# Nanobody replacements against an acyl carrier protein

The target is an acyl carrier protein: MPPSEAVEPAPAAQANNEGDDVVDRPTARAIRSDLQSDLARVLYCDETDLSDDATFVELGLDSILGLEFLASINARYGIRENIDAVYEHPTLAQLTQYLAQRVSAQAGDR

The starting nanobody, numbered sequentially rather than by an antibody scheme: QVQLQESGGGLVQPGGSLRLSCAASGLTSSINTMGWFRQAPGKEREFVAMINRLSGRIDYADSVKGRFTISRDNGKNTVYLQMDSLKPEDTAVYYCAAASRIVRSDYFGSFADSWGQGTQVTVSS

Here is the predicted structure of the unmutated complex.
Amino acid sequence: MPPSEAVEPAPAAQANNEGDDVVDRPTARAIRSDLQSDLARVLYCDETDLSDDATFVELGLDSILGLEFLASINARYGIRENIDAVYEHPTLAQLTQYLAQRVSAQAGDR
Amino acid sequence: QVQLQESGGGLVQPGGSLRLSCAASGLTSSINTMGWFRQAPGKEREFVAMINRLSGRIDYADSVKGRFTISRDNGKNTVYLQMDSLKPEDTAVYYCAAASRIVRSDYFGSFADSWGQGTQVTVSS
């Protein structure tokens, strides 16, 4: 059995519908929720303490914890970002937006 | 490099009130969580209340909910613990604590970077 839940198919390259990539289901909202859960676990904090606009450094994410957070992201989405993704997109809002595009591009679609 | 100074402890009768203050100085911009613990004679130090700087989230120990209120000033460098309806079981040394990280209350004691020296609260008739 494949371990992944992948994307249900089909979809999608072109287009449309925007998203028709059916795969749009891993939407920005879903990614935001995943990142919030992963970050709260890495920081040992409550998810409700994590605002969209605070930087990870302001929340107390140091370089060691940042690598742990990155590792969870890479494992969850099957991607291989380096730590620059976290530093160049240093809030949950910005990182969510980046990863939504990155994960959609990996699906080969739209 | 954060220093914490408590004040406001004292002797009070059951049912009375006290207000504790904790002023932070030094590298205070790095503080994300501040709060209070207490330790009664012969007992382990226990969590009382905390407030997160960025979200404003507040948590209390179950034993003090409804009676104690944590708050902070505009600069977020001083926190207060208003203690109402005090009981003899509240007798303890109260310690202010601060952490550079956002943490849940059950991890706050483990991650606190700075502690005050404590102020005695005694509830006795």

All structures and binding effects described here are computed, and none has been measured.

1. The first mutant is p.Arg57Tyr, in the nanobody's CDR2. Arg57 lies against target Asp46 and Asp49, forming a salt bridge with the former and a hydrogen bond with target Thr48. Relative to the starting design, our first reference, predicted binding deteriorates. The mutant has no reliable placement on the target, but a likely cause is the loss of positive charge beside two carboxylates. Arg57 stays.

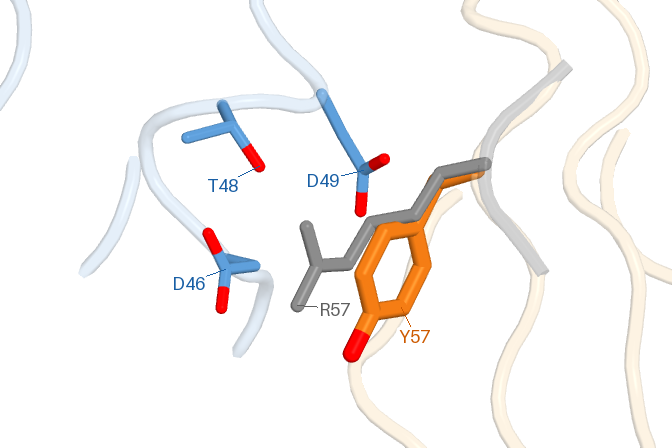
Here p.Arg57Tyr is laid onto the reference pose, with the old side chain gray, the new one orange, and target Asp46, Thr48 and Asp49 blue. The close-ups each come from a single predicted structure, whose polar contacts are dashed; the text follows the consensus of the predictions, so the two can differ.

2. In CDR3, p.Tyr107Gly removes a ring that rests on target Tyr44. The sequence containing it is predicted to bind more tightly and becomes the reference. Gly107 only grazes Tyr44, but binder Asp106 now hydrogen-bonds to that tyrosine, binder Arg104 leans on it, and binder Arg101 reaches target Gly60. Less bulk, or a freer backbone, probably lets the loop settle closer.

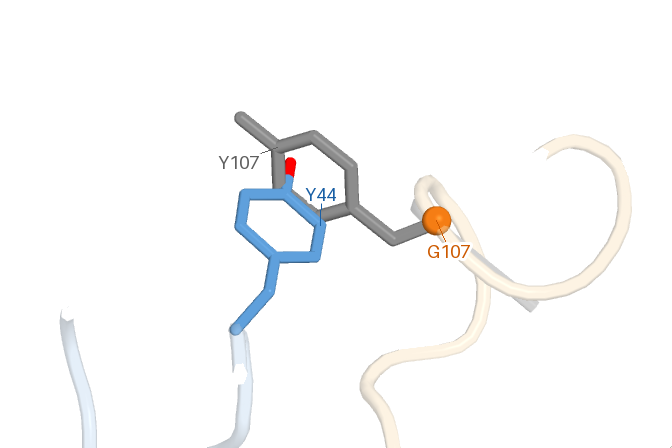
The p.Tyr107Gly replacement beside target Tyr44.

3. In CDR1, p.Asn32Phe replaces a residue that hydrogen-bonds to the backbone of target Glu58. This variant is expected to bind far worse and is dropped. Its contacts cannot be assigned with confidence, though a phenyl ring has no polar group to offer the backbone and may also be too large here.

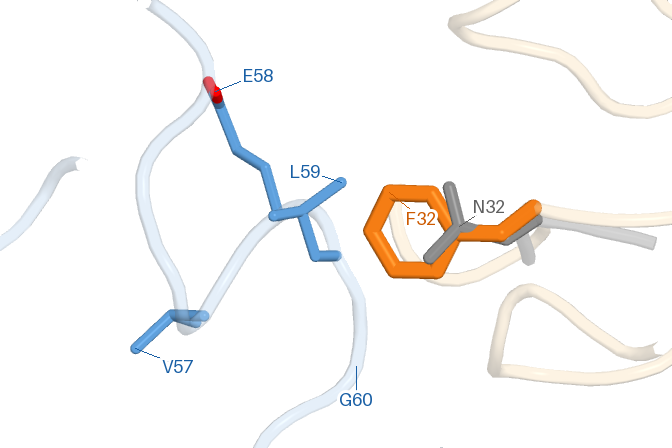
The p.Asn32Phe replacement with target Val57, Glu58, Leu59 and Gly60.

4. Next comes p.Asn52Arg/p.Asp113Asn. Asn52, in CDR2, only brushes target Asp49, and Asp113, in CDR3, has no lasting target contact. The pair seems binding-neutral in the prediction, so the reference stands. Arg52 forms salt bridges with target Asp46 and Asp49, binder Arg101 picks up target Leu65, and Asn113 remains unengaged. However, binder Leu54, Ser55 and Arg57 lose contacts with target Leu59, Asp49 and Thr48, respectively, so gains and losses may cancel.

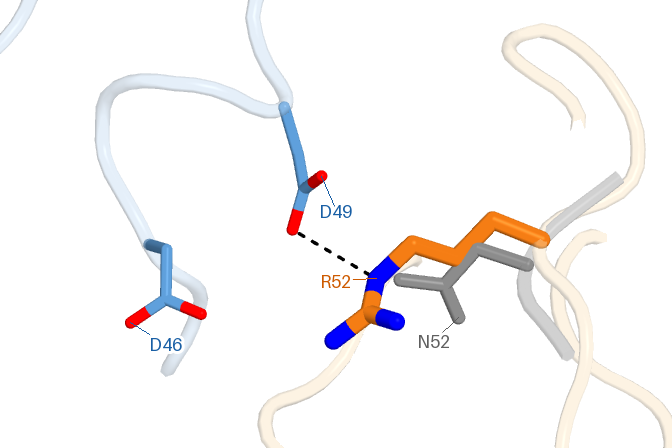
The p.Asn52Arg replacement with target Asp46 and Asp49.

5. The mutant p.Asn32Arg/p.Val103Glu puts charges in place of the asparagine bonded to target Glu58 and a CDR3 valine lying against target Tyr44. Compared with the reference, computed binding deteriorates sharply, and neither replacement is kept. No dependable complex emerges. Arginine may be too long to keep the backbone bond, or glutamate may sit badly near an acidic surface.

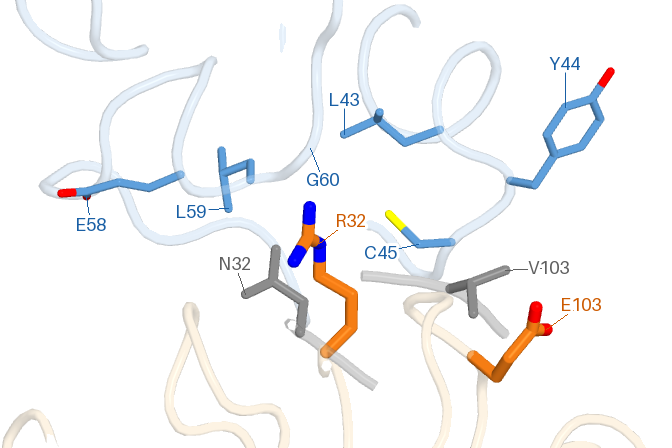
The p.Asn32Arg/p.Val103Glu pair with target Leu43 to Cys45 and Glu58 to Gly60.

6. Both replacements in p.Arg101Lys/p.Phe111Met fall in CDR3. Arg101 hydrogen-bonds to the backbone of target Leu43 and touches target Gly60, while Phe111 sits against target Tyr44. This sequence is predicted to bind much more loosely and is set aside. Its placement is uncertain. Charge and hydrophobicity are broadly preserved, which suggests that the shape of the guanidinium, the ring or both matters.

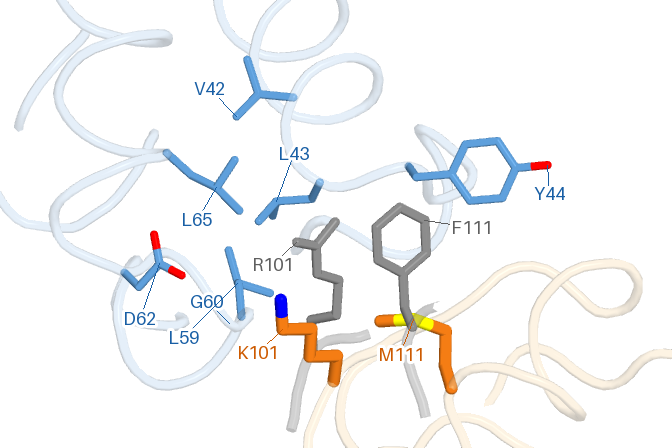
The p.Arg101Lys/p.Phe111Met pair among target residues including Leu43, Tyr44 and Gly60.

7. With p.Arg101Ile, only the arginine spanning target Leu43 and Gly60 changes. The variant is expected to bind far worse, so Arg101 remains. There is no trustworthy geometry to inspect, but isoleucine is short, uncharged and unable to donate a side-chain hydrogen bond, and any of these could contribute.

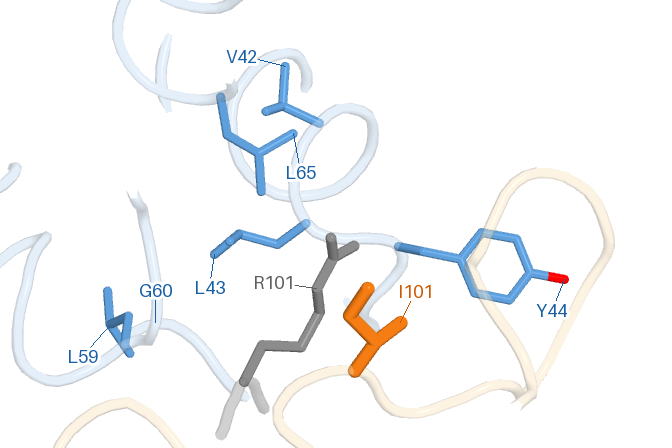
The p.Arg101Ile replacement overlaid on the reference pose, near target Leu43, Gly60 and Leu65.

8. The mutant p.Arg104His/p.Phe111Leu alters two CDR3 neighbors of target Tyr44. Arg104 makes a main-chain hydrogen bond with its backbone and runs along target Tyr44, Cys45 and Asp46, while Phe111 rests on the tyrosine. In the model, the pair seems to hurt binding badly, and it is discarded. The new contacts are unresolved. Histidine gives up reach and most of the charge, and leucine gives up aromaticity, so either could be responsible.

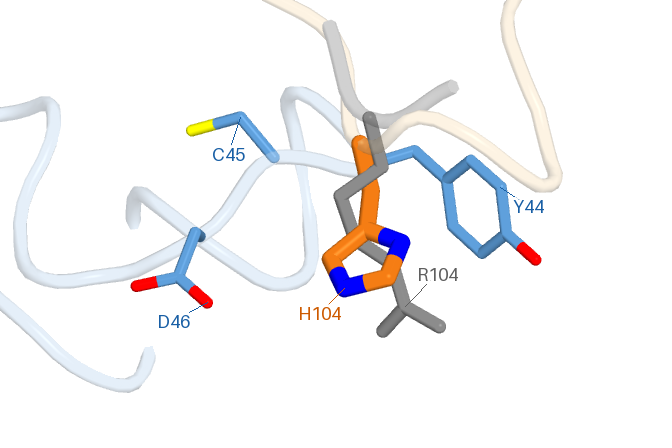
The p.Arg104His replacement with target Tyr44, Cys45 and Asp46.

9. Two arginines change in p.Arg57Lys/p.Arg104Trp. In the reference, Arg57 pairs with target Asp46 and Asp49 and hydrogen-bonds to target Thr48, while Arg104 follows the target loop from Tyr44 to Asp46. Predicted binding deteriorates greatly, and both arginines stay. The mutant finds no convincing position. Lysine may bridge two carboxylates less well, and tryptophan may crowd the loop while removing a charge.

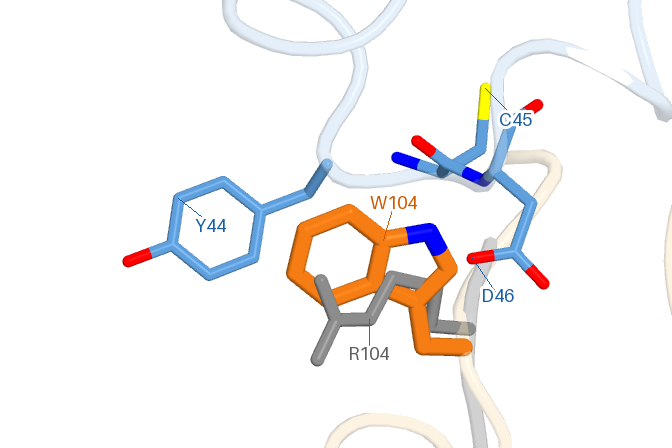
The p.Arg104Trp replacement beside target Tyr44, Cys45 and Asp46.

10. In p.Ser100Glu/p.Arg104Lys, a CDR3 serine that skims target Leu59 and Gly60 changes along with the arginine on target Tyr44 to Asp46. The sequence is computed to bind much more loosely and is not retained. With no reliable complex, the cause is open: the glutamate may be repelled by the acidic site, or lysine may be a poor stand-in for arginine.

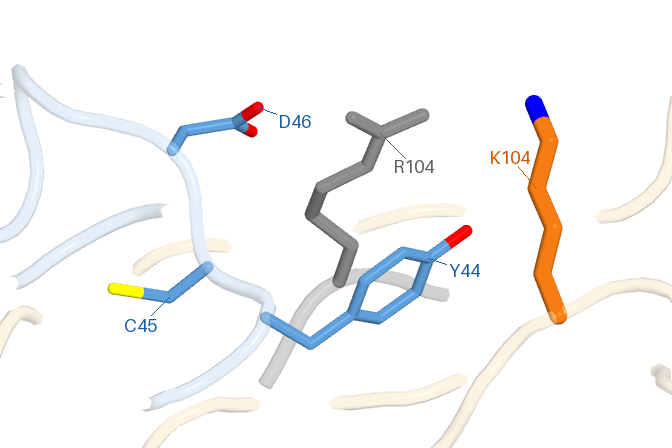
The p.Arg104Lys replacement overlaid on the reference pose, with target Tyr44, Cys45 and Asp46.

11. The mutant p.Arg101Leu/p.Arg104Lys changes both CDR3 arginines, which hydrogen-bond to the target backbone at Leu43 and Tyr44, respectively. This variant is predicted to bind far worse, leaving the reference unchanged. It cannot be placed securely. Leucine probably shares the shortcomings of isoleucine at binder position 101, so we learn little about the lysine itself.

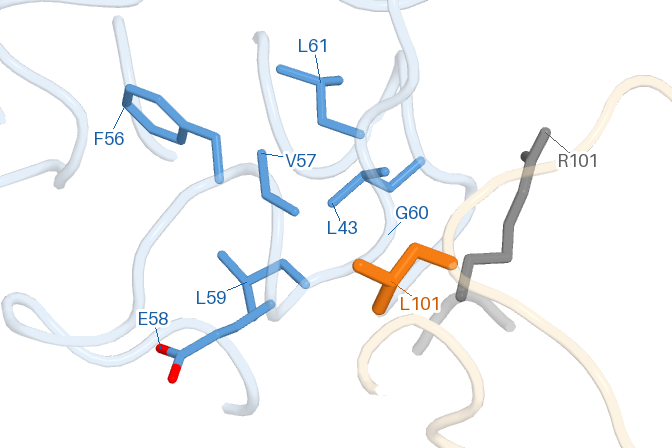
The p.Arg101Leu replacement overlaid on the reference pose, with target Leu43 and Phe56 to Leu61.

12. The replacement p.Ile102Leu moves a methyl branch in CDR3. Ile102 sits against target Cys45, Asp49 and Leu59, and shares a backbone hydrogen bond with the last. The prediction suggests that this hurts binding, and leucine is not adopted. Its contacts are undetermined, but the two isomers are similarly hydrophobic, so shape is the likelier cause.

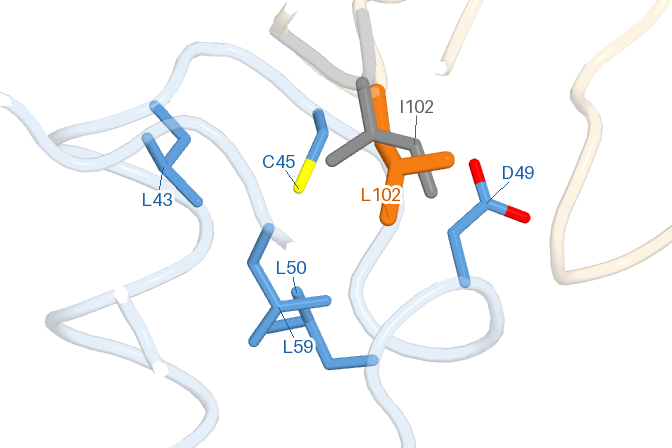
The p.Ile102Leu replacement among target residues including Cys45, Asp49 and Leu59.

13. One residue along, p.Val103Asn puts an amide where valine meets target Tyr44. Relative to the reference, modelled binding deteriorates, so valine is kept. No clear binding geometry results. A polar group is presumably costlier to strip of water against the tyrosine than a small hydrocarbon is.

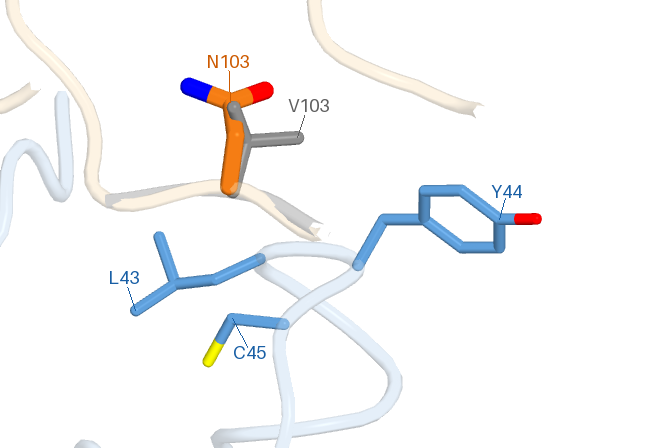
The p.Val103Asn replacement with target Leu43, Tyr44 and Cys45.

14. The mutant p.Ser55Lys/p.Asp106Tyr involves two loops. Ser55, in CDR2, touches target Asp49, and Asp106, in CDR3, lies against target Tyr44 and hydrogen-bonds to it. The sequence is predicted to bind much more loosely and is dropped. Its position on the target is unclear. Both new side chains are larger, so crowding at either site is plausible, as is loss of the hydrogen bond.

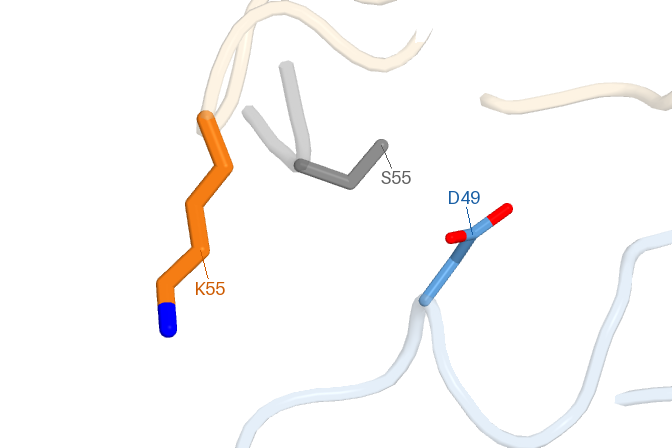
The p.Ser55Lys replacement overlaid on the reference pose, beside target Asp49.

15. With p.Arg104Tyr, the arginine along target Tyr44, Cys45 and Asp46 changes alone. The variant is expected to bind far worse, and Arg104 is retained. Although no dependable structure results, tyrosine could in principle make the same main-chain hydrogen bond. That points to the arginine side chain, probably its flexible length and its charge near target Asp46.

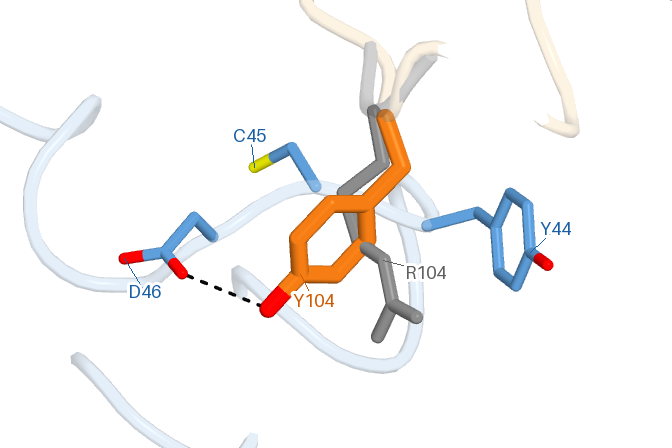
The p.Arg104Tyr replacement with target Tyr44, Cys45 and Asp46.

16. The mutant p.Asn52Arg/p.Ile102Ala lengthens the residue that brushes target Asp49 and shortens the one against target Cys45, Asp49 and Leu59. In the prediction this seems to help binding greatly, and it becomes the reference. Arg52 lies against Asp49 in a salt bridge, while Ala102 makes only glancing contacts. Binder Leu54 loses its packing with target Glu58 and Leu59, and binder Arg57 its bond to target Thr48. Since Arg52 brought no net gain in mutant 4, alanine may be making room for it, but neither replacement is tried alone, and the contacts do not explain so large a gain.

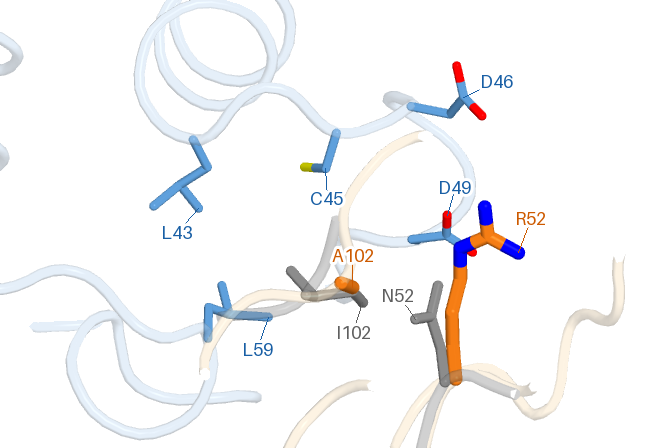
The p.Asn52Arg/p.Ile102Ala pair with target Leu43, Cys45, Asp46, Asp49 and Leu59.

17. Back in CDR1, p.Asn32Ile exchanges the asparagine bonded to the backbone of target Glu58 for a nonpolar residue of similar size. Against the new reference, predicted binding deteriorates steeply, so Asn32 stays. The complex is poorly defined. Bulk is a weaker explanation here than for phenylalanine, making loss of the amide's hydrogen bond the likelier common cause.

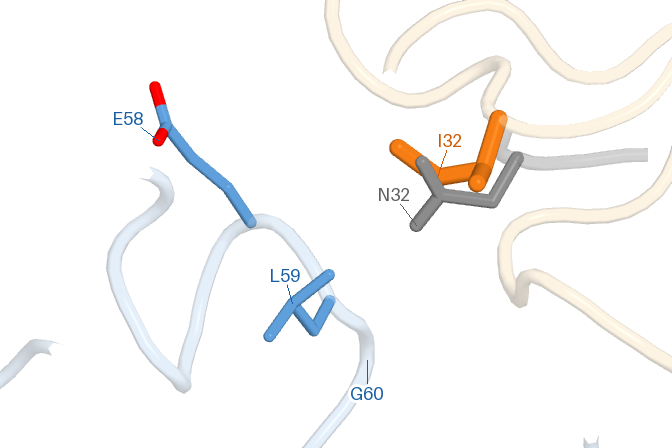
The p.Asn32Ile replacement with target Glu58, Leu59 and Gly60.

18. In p.Ala102Gln/p.Asp113Asn, the outgoing alanine only grazes target Cys45, Asp46, Asp49 and Leu59, and the aspartate has no steady partner on the target. The sequence is predicted to bind more tightly and takes over as the reference. Gln102 rests on target Asp49 and hydrogen-bonds to its backbone, while binder Arg52 loses its packing there but keeps the salt bridge. Asn113 still makes no stable contact. The new bond is a plausible cause, though removing a negative charge may also help against an acidic target.

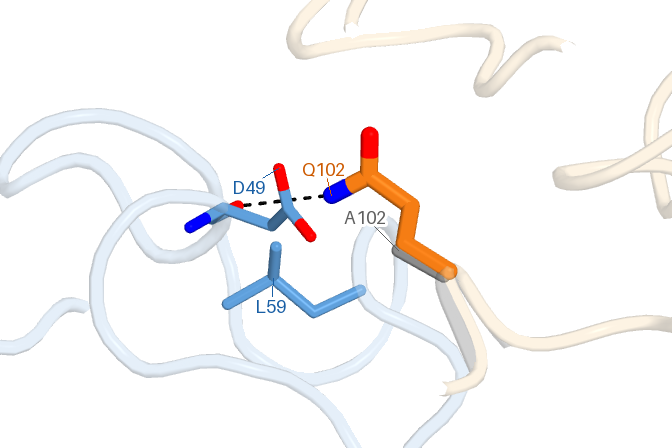
The p.Ala102Gln replacement with target Asp49 and Leu59.

19. The replacement p.Val103Phe enlarges a CDR3 residue that now only skims target Tyr44 and Cys45. The variant is expected to bind far worse and is not kept. It has no credible placement, but the ring may crowd the binder residues gathered around the target's tyrosine. Together with the asparagine mutant, this suggests a position suited to something both small and nonpolar.

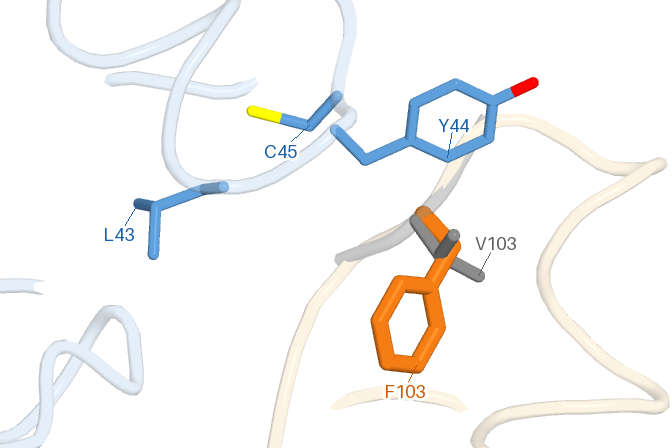
The p.Val103Phe replacement with target Leu43, Tyr44 and Cys45.

The best design overall is mutant 18, which differs from the start by p.Asn52Arg/p.Ile102Gln/p.Tyr107Gly/p.Asp113Asn. It is predicted to bind far better than the starting nanobody, with moderate confidence in the modelled interface.

Its sequence: QVQLQESGGGLVQPGGSLRLSCAASGLTSSINTMGWFRQAPGKEREFVAMIRRLSGRIDYADSVKGRFTISRDNGKNTVYLQMDSLKPEDTAVYYCAAASRQVRSDGFGSFANSWGQGTQVTVSS

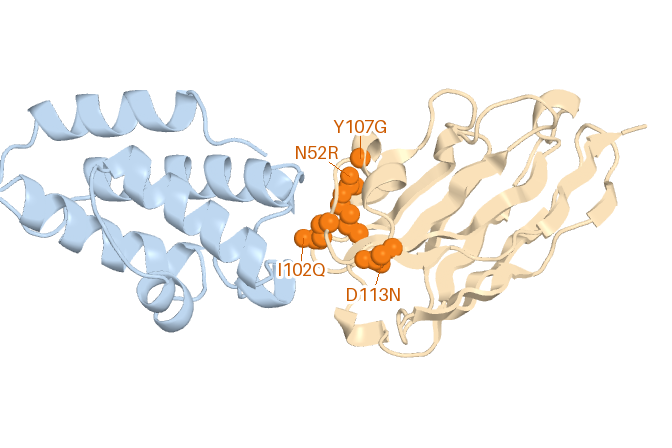
The whole final complex, with the target pale blue, the binder pale orange, and side chains that differ from the start as orange spheres.

Against this target, the predictions favor arginines facing its Asp46 and Asp49, supplied by binder positions 52, 57 and 104, with binder Ser55 adding a hydrogen bond. They also favor hydrogen bonds to the target's backbone: binder Asn32 to Glu58, Arg101 to Leu43, Gln102 to Asp49, and the main chain of Arg104 to Tyr44. Around target Tyr44, the preferred arrangement has binder Asp106 as a polar partner, Phe111 as a packing surface, a compact valine at 103 and glycine at 107. Binder Leu54 covers target Glu58 and Leu59, though it is never varied.

The predictions disfavor hydrophobic residues at binder positions 32 and 101, tyrosine at 57 or 104, leucine at 102, and a polar or bulky residue at 103. Every mutant that trades an interface arginine for lysine, or alters Ser55, Asp106 or Phe111, is also predicted to bind far worse, but each carries a second replacement, so those individual preferences are less certain.